User: The target is a DUF2087 domain-containing protein from Actinomycetes.

Target sequence: MTRQALAGALADEGRRRVFAAVVLGAADPAEVAERAGLPPREVVTALRRLTDVGLLTDADGAYAVDEPRLRDLARTPRPTRPAEAPAETVLRTFVRDGVLVGLPAQRGRRRIVLEHIARRSFAPDTAYPERAVNDALRPWCASGGSDHVTLRRYLVDELLLTRDRGVYRRP

Starting minibinder: MEIVEKVRGKMTLKEADRLGERLIEEAAAKAPPDYEVDGMIQSFEDEDGEEKHTVIIYVRRKRR

Structure prediction before any mutation:
Amino acid sequence: MTRQALAGALADEGRRRVFAAVVLGAADPAEVAERAGLPPREVVTALRRLTDVGLLTDADGAYAVDEPRLRDLARTPRPTRPAEAPAETVLRTFVRDGVLVGLPAQRGRRRIVLEHIARRSFAPDTAYPERAVNDALRPWCASGGSDHVTLRRYLVDELLLTRDRGVYRRP
Amino acid sequence: MEIVEKVRGKMTLKEADRLGERLIEEAAAKAPPDYEVDGMIQSFEDEDGEEKHTVIIYVRRKRR
């Protein structure tokens, strides 16, 4: 099970509602449907999907979160982050006068900067052609700290923009 | 803030990320306990489409 498979499983609002209901203690499909506010057929499909990706277990129609599997996945080695700096300090370091000086090399700090850029540059749930994305990102790159193509690639890598055949969307 | 390493060159974005991680680890092993290490990546594509990155490692005193 990969991070991409987990993200895909929870990208749907209905599946998120179903997962949340099981987290809060609903065990059978009827309880889940009531708590999630979804039709029973949709709930059954969502439970199967969530079980298939490894987020839930199914014991004869009683569903539970697969906590051991989630704990194991969370222990997948990643570079240890330094103590987290306040977001204000990170932004002041890497963004000056509304332009990017450079991107943090530490991924946690980089995400803070990238989230800031995405929120100020794009409306949520809105599609943009690539040219519009480039135009929105160019001002951030005015000091020469990075180019807008690389910045766009970082935003996609962090899932702050999604890309499909040249069309970008901020989720 | 004091720059302790600066490497510029032709490399891919993934290579720049890996280099940055390694240099931060190396600098952190040498830094005094009251200092923290961080890094910055400045990325460009030249006219010929070659990716170039500058990886900068710096130290600063920890906030209280």

All structures here are computed, as is every verdict on whether a change helps, harms or preserves binding; none is measured.

The binder's S43, on strand 2, makes backbone hydrogen bonds with the target's S146 and D147 and rests against T150. Is S43M a good or bad idea?

Reply: A bad idea; predicted binding drops. Methionine still touches T150, but its backbone pairs with G145 instead. The longer side chain probably fits poorly here.

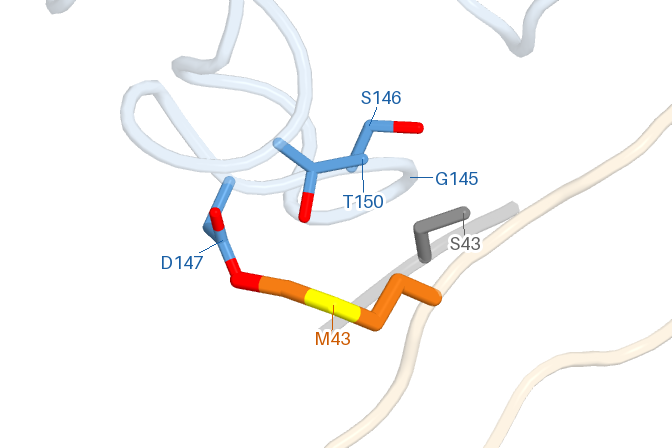
S43M near target G145, S146, D147 and T150, with the old side chain gray, the new one orange and target residues blue. The close-ups each come from a single predicted structure, whose polar contacts are dashed; the text counts only contacts that most of the models share.

User: Next door, Q42 hydrogen-bonds to the backbone of target V101 and lies against G145. True or false: Q42S binds about as well as the starting design.

Reply: False; it is predicted to bind worse. Serine bonds to the G145 backbone but loses V101, likely being too short to bridge the two target loops.

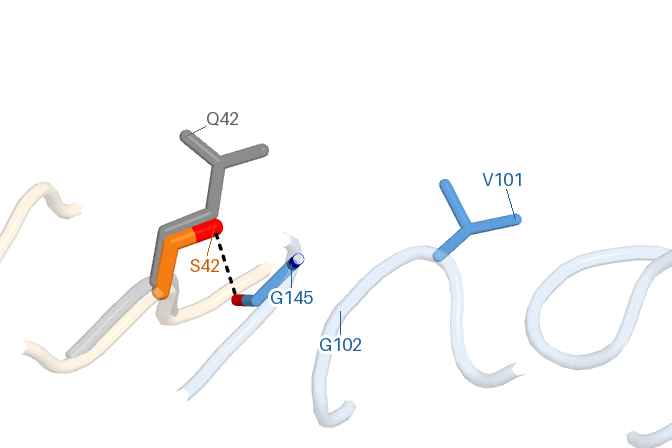
Q42S near target V101, G102 and G145, with the old binder overlaid on the new pose.

User: I only have budget for variants that improve binding. Does S43T, at the serine beside target S146, D147 and T150, qualify?

Reply: It doesn't; computed binding goes down. Threonine keeps only the T150 contact, and the binder's E45 also loses its backbone bond to D147. Even one added methyl seems to crowd this spot.

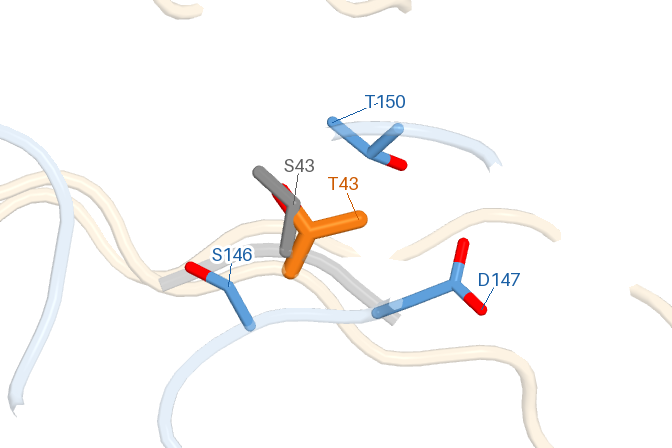
S43T beside target S146, D147 and T150.

User: D38, on strand 2, hydrogen-bonds to target Q106 and forms a salt bridge with R109. Is binding preserved, improved or reduced after D38P?

Reply: Reduced, in the prediction. Proline only grazes those residues. It cannot replace either polar interaction, and its ring may also strain the strand.

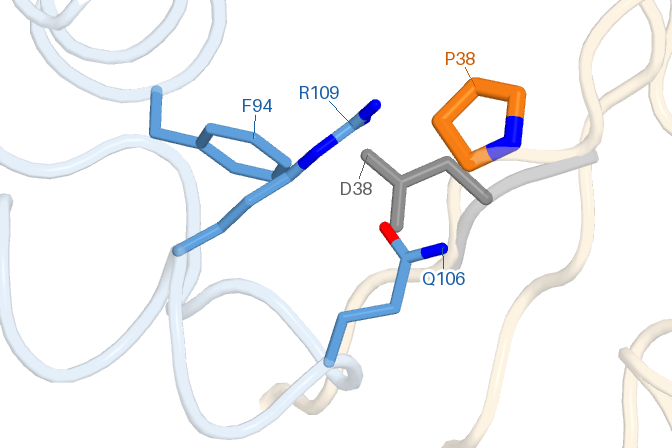
D38P with target F94, Q106 and R109.

User: On helix 1, D17 forms salt bridges with target R107 and R110 and a hydrogen bond with Y154. Would D17Q give a stronger or weaker binder?

Reply: Stronger, as modelled, so it becomes the best design so far. Glutamine lies against R110 and Y154 without those bonds, and the binder's S43 loses its bond to S146. The contacts don't explain the gain, though a neutral amide may cost less to shield from water than a charge.

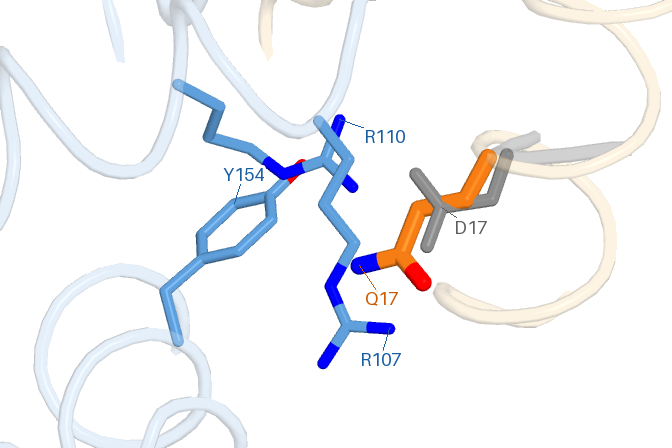
D17Q among target R107, R110 and Y154.

User: With D17Q carried forward, consider M40, on strand 2, which nestles against target F94, V101 and G102. M40K: good idea or bad?

Reply: Bad; binding is expected to fall. Lysine keeps only F94, although the binder's S43 and F44 gain contacts. This greasy patch probably suits methionine better than a charged tip.

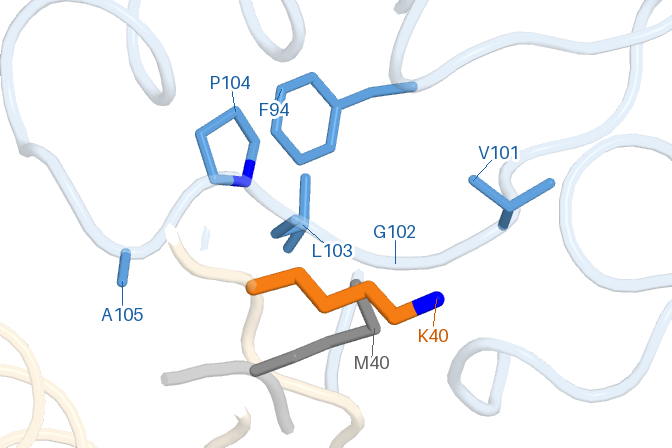
M40K with target F94 and the loop from V101 to A105.

User: I41, also on strand 2, pairs its backbone with target L103 and touches A105. Claim: I41K and the best design so far bind about equally. True?

Reply: False; predicted binding is far worse. No reliable bound arrangement emerges, so new contacts can't be described. A charge may be hard to accommodate where the strand meets the target.

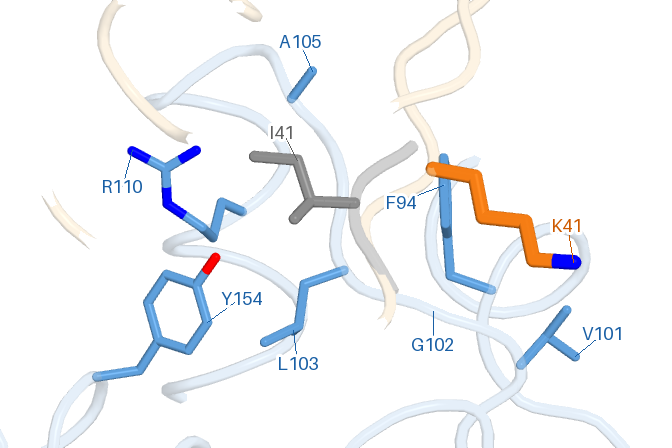
I41K overlaid on the earlier design's pose, with target residues including L103, A105, R110 and Y154.

User: V37, on the same strand, only brushes target Q106. Does V37A earn a place in my budget?

Reply: It doesn't; computed binding is about flat, and valine stays. Alanine brushes Q106 too, suggesting this side chain contributes little.

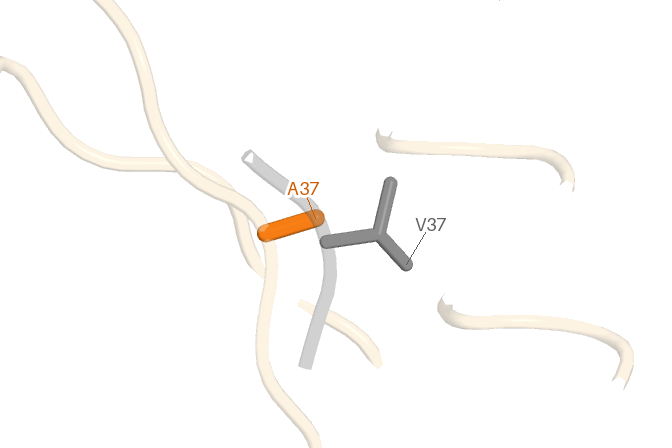
V37A, with no target residue near enough to be drawn.

User: Back at I41, against target L103 and A105, does I41Y preserve, improve or reduce binding?

Reply: It sharply reduces predicted binding. Tyrosine keeps both contacts, and a few appear elsewhere, but on helix 1 the binder's L13, Q17 and I24 lose target T150, R110 and Q106, respectively. The bulky ring may keep the helix from settling.

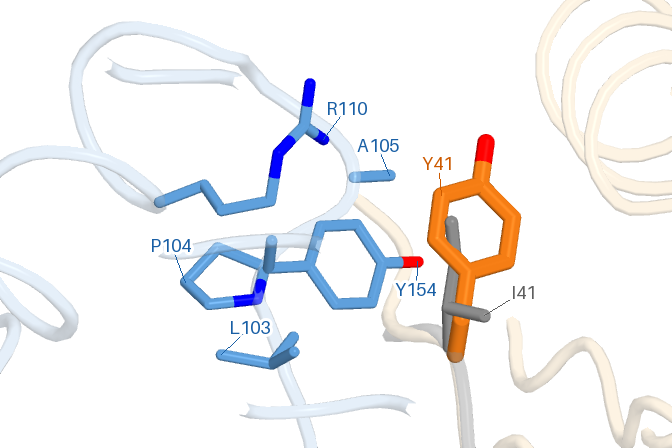
I41Y with target L103, P104, A105, R110 and Y154.

User: L13, on helix 1, sits against target T150, R153 and Y154. Would you call L13E stronger or weaker?

Reply: Much weaker, by prediction. Glutamate retains only Y154 and lies near the target's negatively charged D157. Lost nonpolar contact and charge repulsion probably both count.

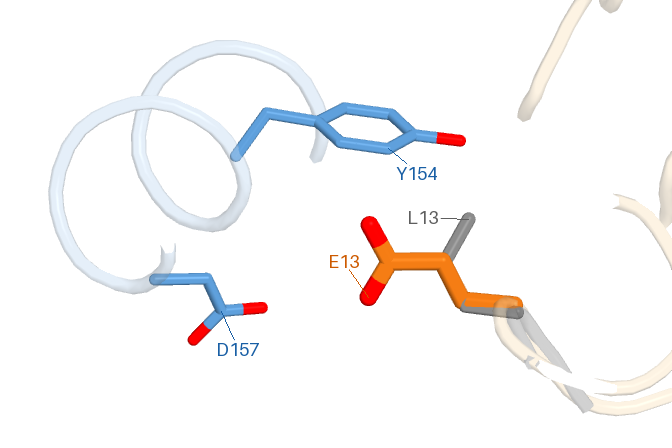
L13E near target Y154 and D157, with the old binder overlaid on the new pose.

User: F44, on strand 2, now hardly contacts the target, just skimming D147. Is F44Y a good or bad idea?

Reply: A good idea; predicted affinity rises, making D17Q+F44Y the best design so far. Tyrosine also just skims D147, and the binder's E45 loses its backbone bond to that residue. These contacts offer no explanation for the improvement.

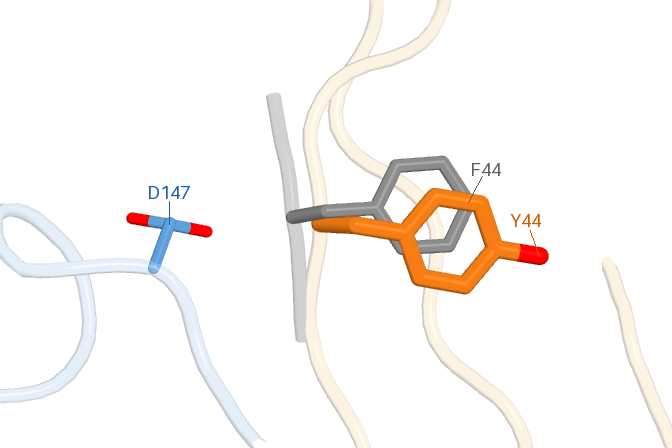
F44Y beside target D147.

User: Q17 rests on target R110 and Y154. True or false: Q17E binds about as well as D17Q+F44Y.

Reply: False; it is modelled to bind far worse. Glutamate forms a salt bridge with R110, but the binder shifts: its L13 trades target T150 and R153 for R110, and its I24 leaves A105. Since glutamine also beats aspartate, this position seems to prefer a neutral side chain despite the nearby arginines.

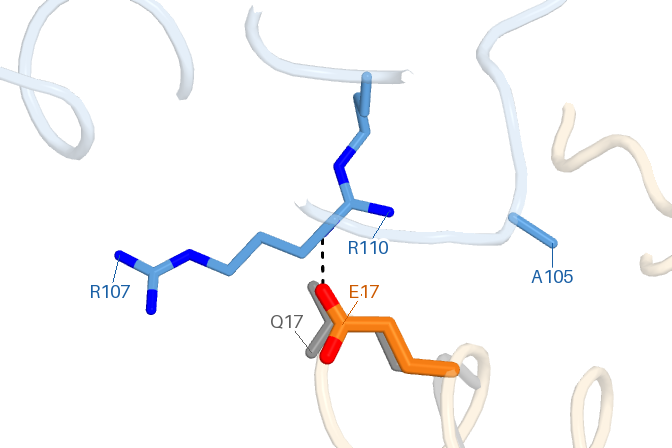
Q17E near target A105, R107 and R110, with the old binder overlaid on the new pose.

User: Returning to L13, against target T150, R153 and Y154, is L13D worth my budget?

Reply: No; expected binding goes down. Aspartate forms a salt bridge with R153 and keeps Y154, but loses T150 and sits near D157. The bridge may soften the loss relative to glutamate, yet neither acid matches leucine.

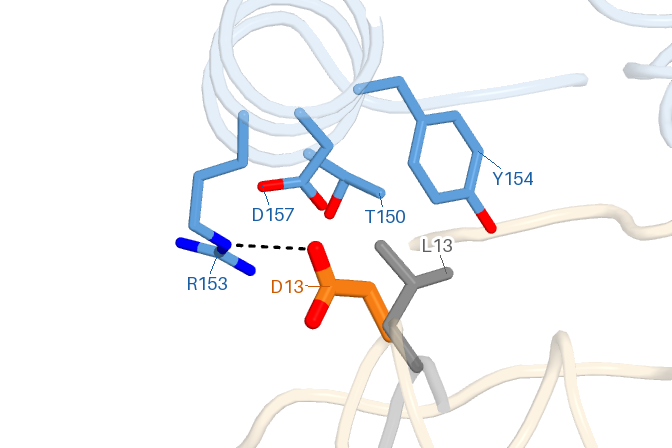
L13D among target T150, R153, Y154 and D157.

User: E21, on helix 1, makes only glancing contact with target A105 and R107. Is binding preserved, improved or reduced with E21F?

Reply: The prediction is reduced binding. Phenylalanine finds no lasting contact, while the binder's R60 gains a hydrogen bond to target T93. The cause is unclear, though an unpartnered greasy ring may be a poor trade for an acid near R107.

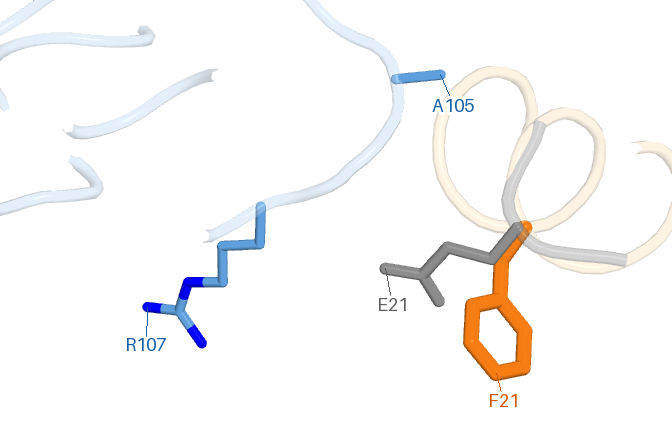
E21F near target A105 and R107.

User: I41 still meets target L103 and A105. If I41Y is made with F44Y present, is the result stronger or weaker?

Reply: Far weaker in the model, as before. Tyrosine keeps those contacts and adds P104, but the same three helix 1 contacts disappear. The repeat supports the idea that the ring is too large.

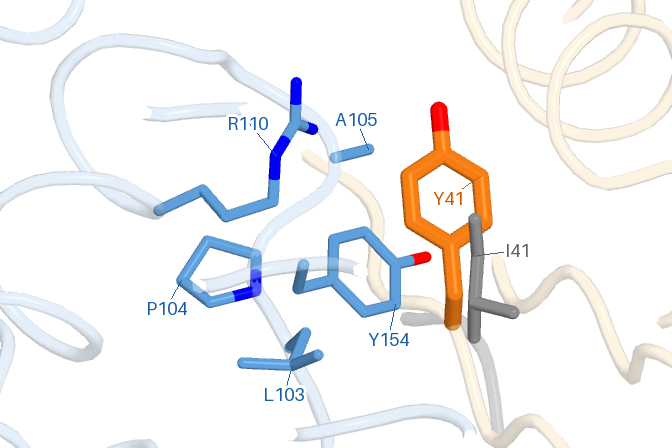
I41Y with target L103, P104, A105, R110 and Y154.

User: R63, in the binder's tail, has no consistent contact with the target. R63D: good idea or bad?

Reply: Neither, really; predicted binding holds steady, and arginine stays. The binder's E36 and D38 gain contacts with target R109 and Q106, but aspartate itself finds no regular partner, which probably explains why reversing the charge matters little.

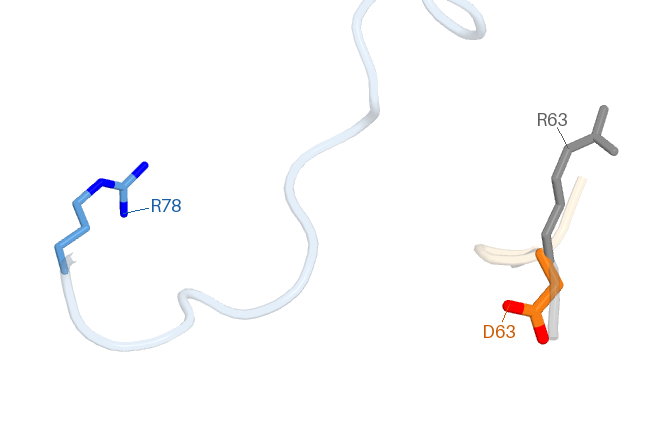
R63D with target R78.

User: On strand 3, E51 forms a salt bridge with target R153. Claim: E51R and the best design so far bind about equally. True or false?

Reply: False; the variant is predicted to bind better and is kept. Arginine gives up R153 for a salt bridge with D147, a hydrogen bond to T150 and contact with V149. Its length and positive tip likely let it engage this surface more fully.

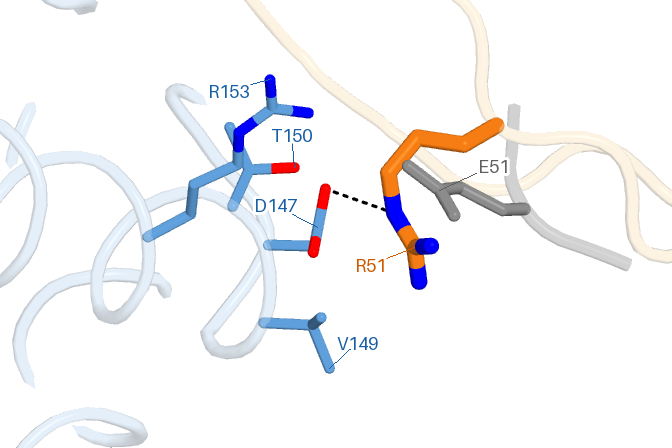
E51R among target D147, V149, T150 and R153.

User: Which design is best overall, and what does this target want?

Reply: D17Q+F44Y+E51R, which is predicted to bind far better than the start, with a confidently modelled interface.

Final sequence: MEIVEKVRGKMTLKEAQRLGERLIEEAAAKAPPDYEVDGMIQSYEDEDGERKHTVIIYVRRKRR

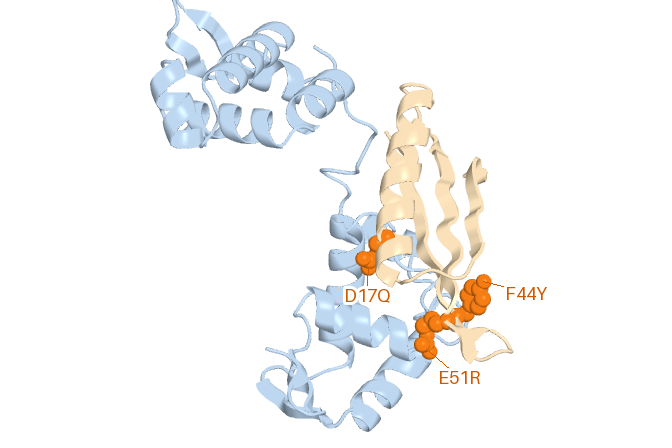
The final complex, with the target pale blue, the binder pale orange and side chains that differ from the start as orange spheres.

The predictions favor a binder strand whose backbone pairs with two target loops: G39 and I41 with the target's A105 and L103, and S43 with its G145 and D147. Along that strand, they favor aspartate at 38 for Q106 and R109, methionine at 40 for the F94 patch, compact, nonpolar isoleucine at 41, glutamine's reach at 42 and a small serine at 43. Tyrosine is preferred at 44, for unclear reasons.

On helix 1, they favor leucine at 13 against target T150, R153 and Y154, and neutral glutamine at 17 against R110. In the final model, the binder's K14 also pairs with D157, and its I24 touches A105 and Q106. On strand 3, arginine at 51 suits the target's D147. Binder positions 37 and 63 tolerate the changes tried.

The predictions argue against acids at 13 or 17, even where they form salt bridges, and against phenylalanine at 21, proline at 38, lysine at 40 or 41, tyrosine at 41, serine at 42 and larger side chains at 43.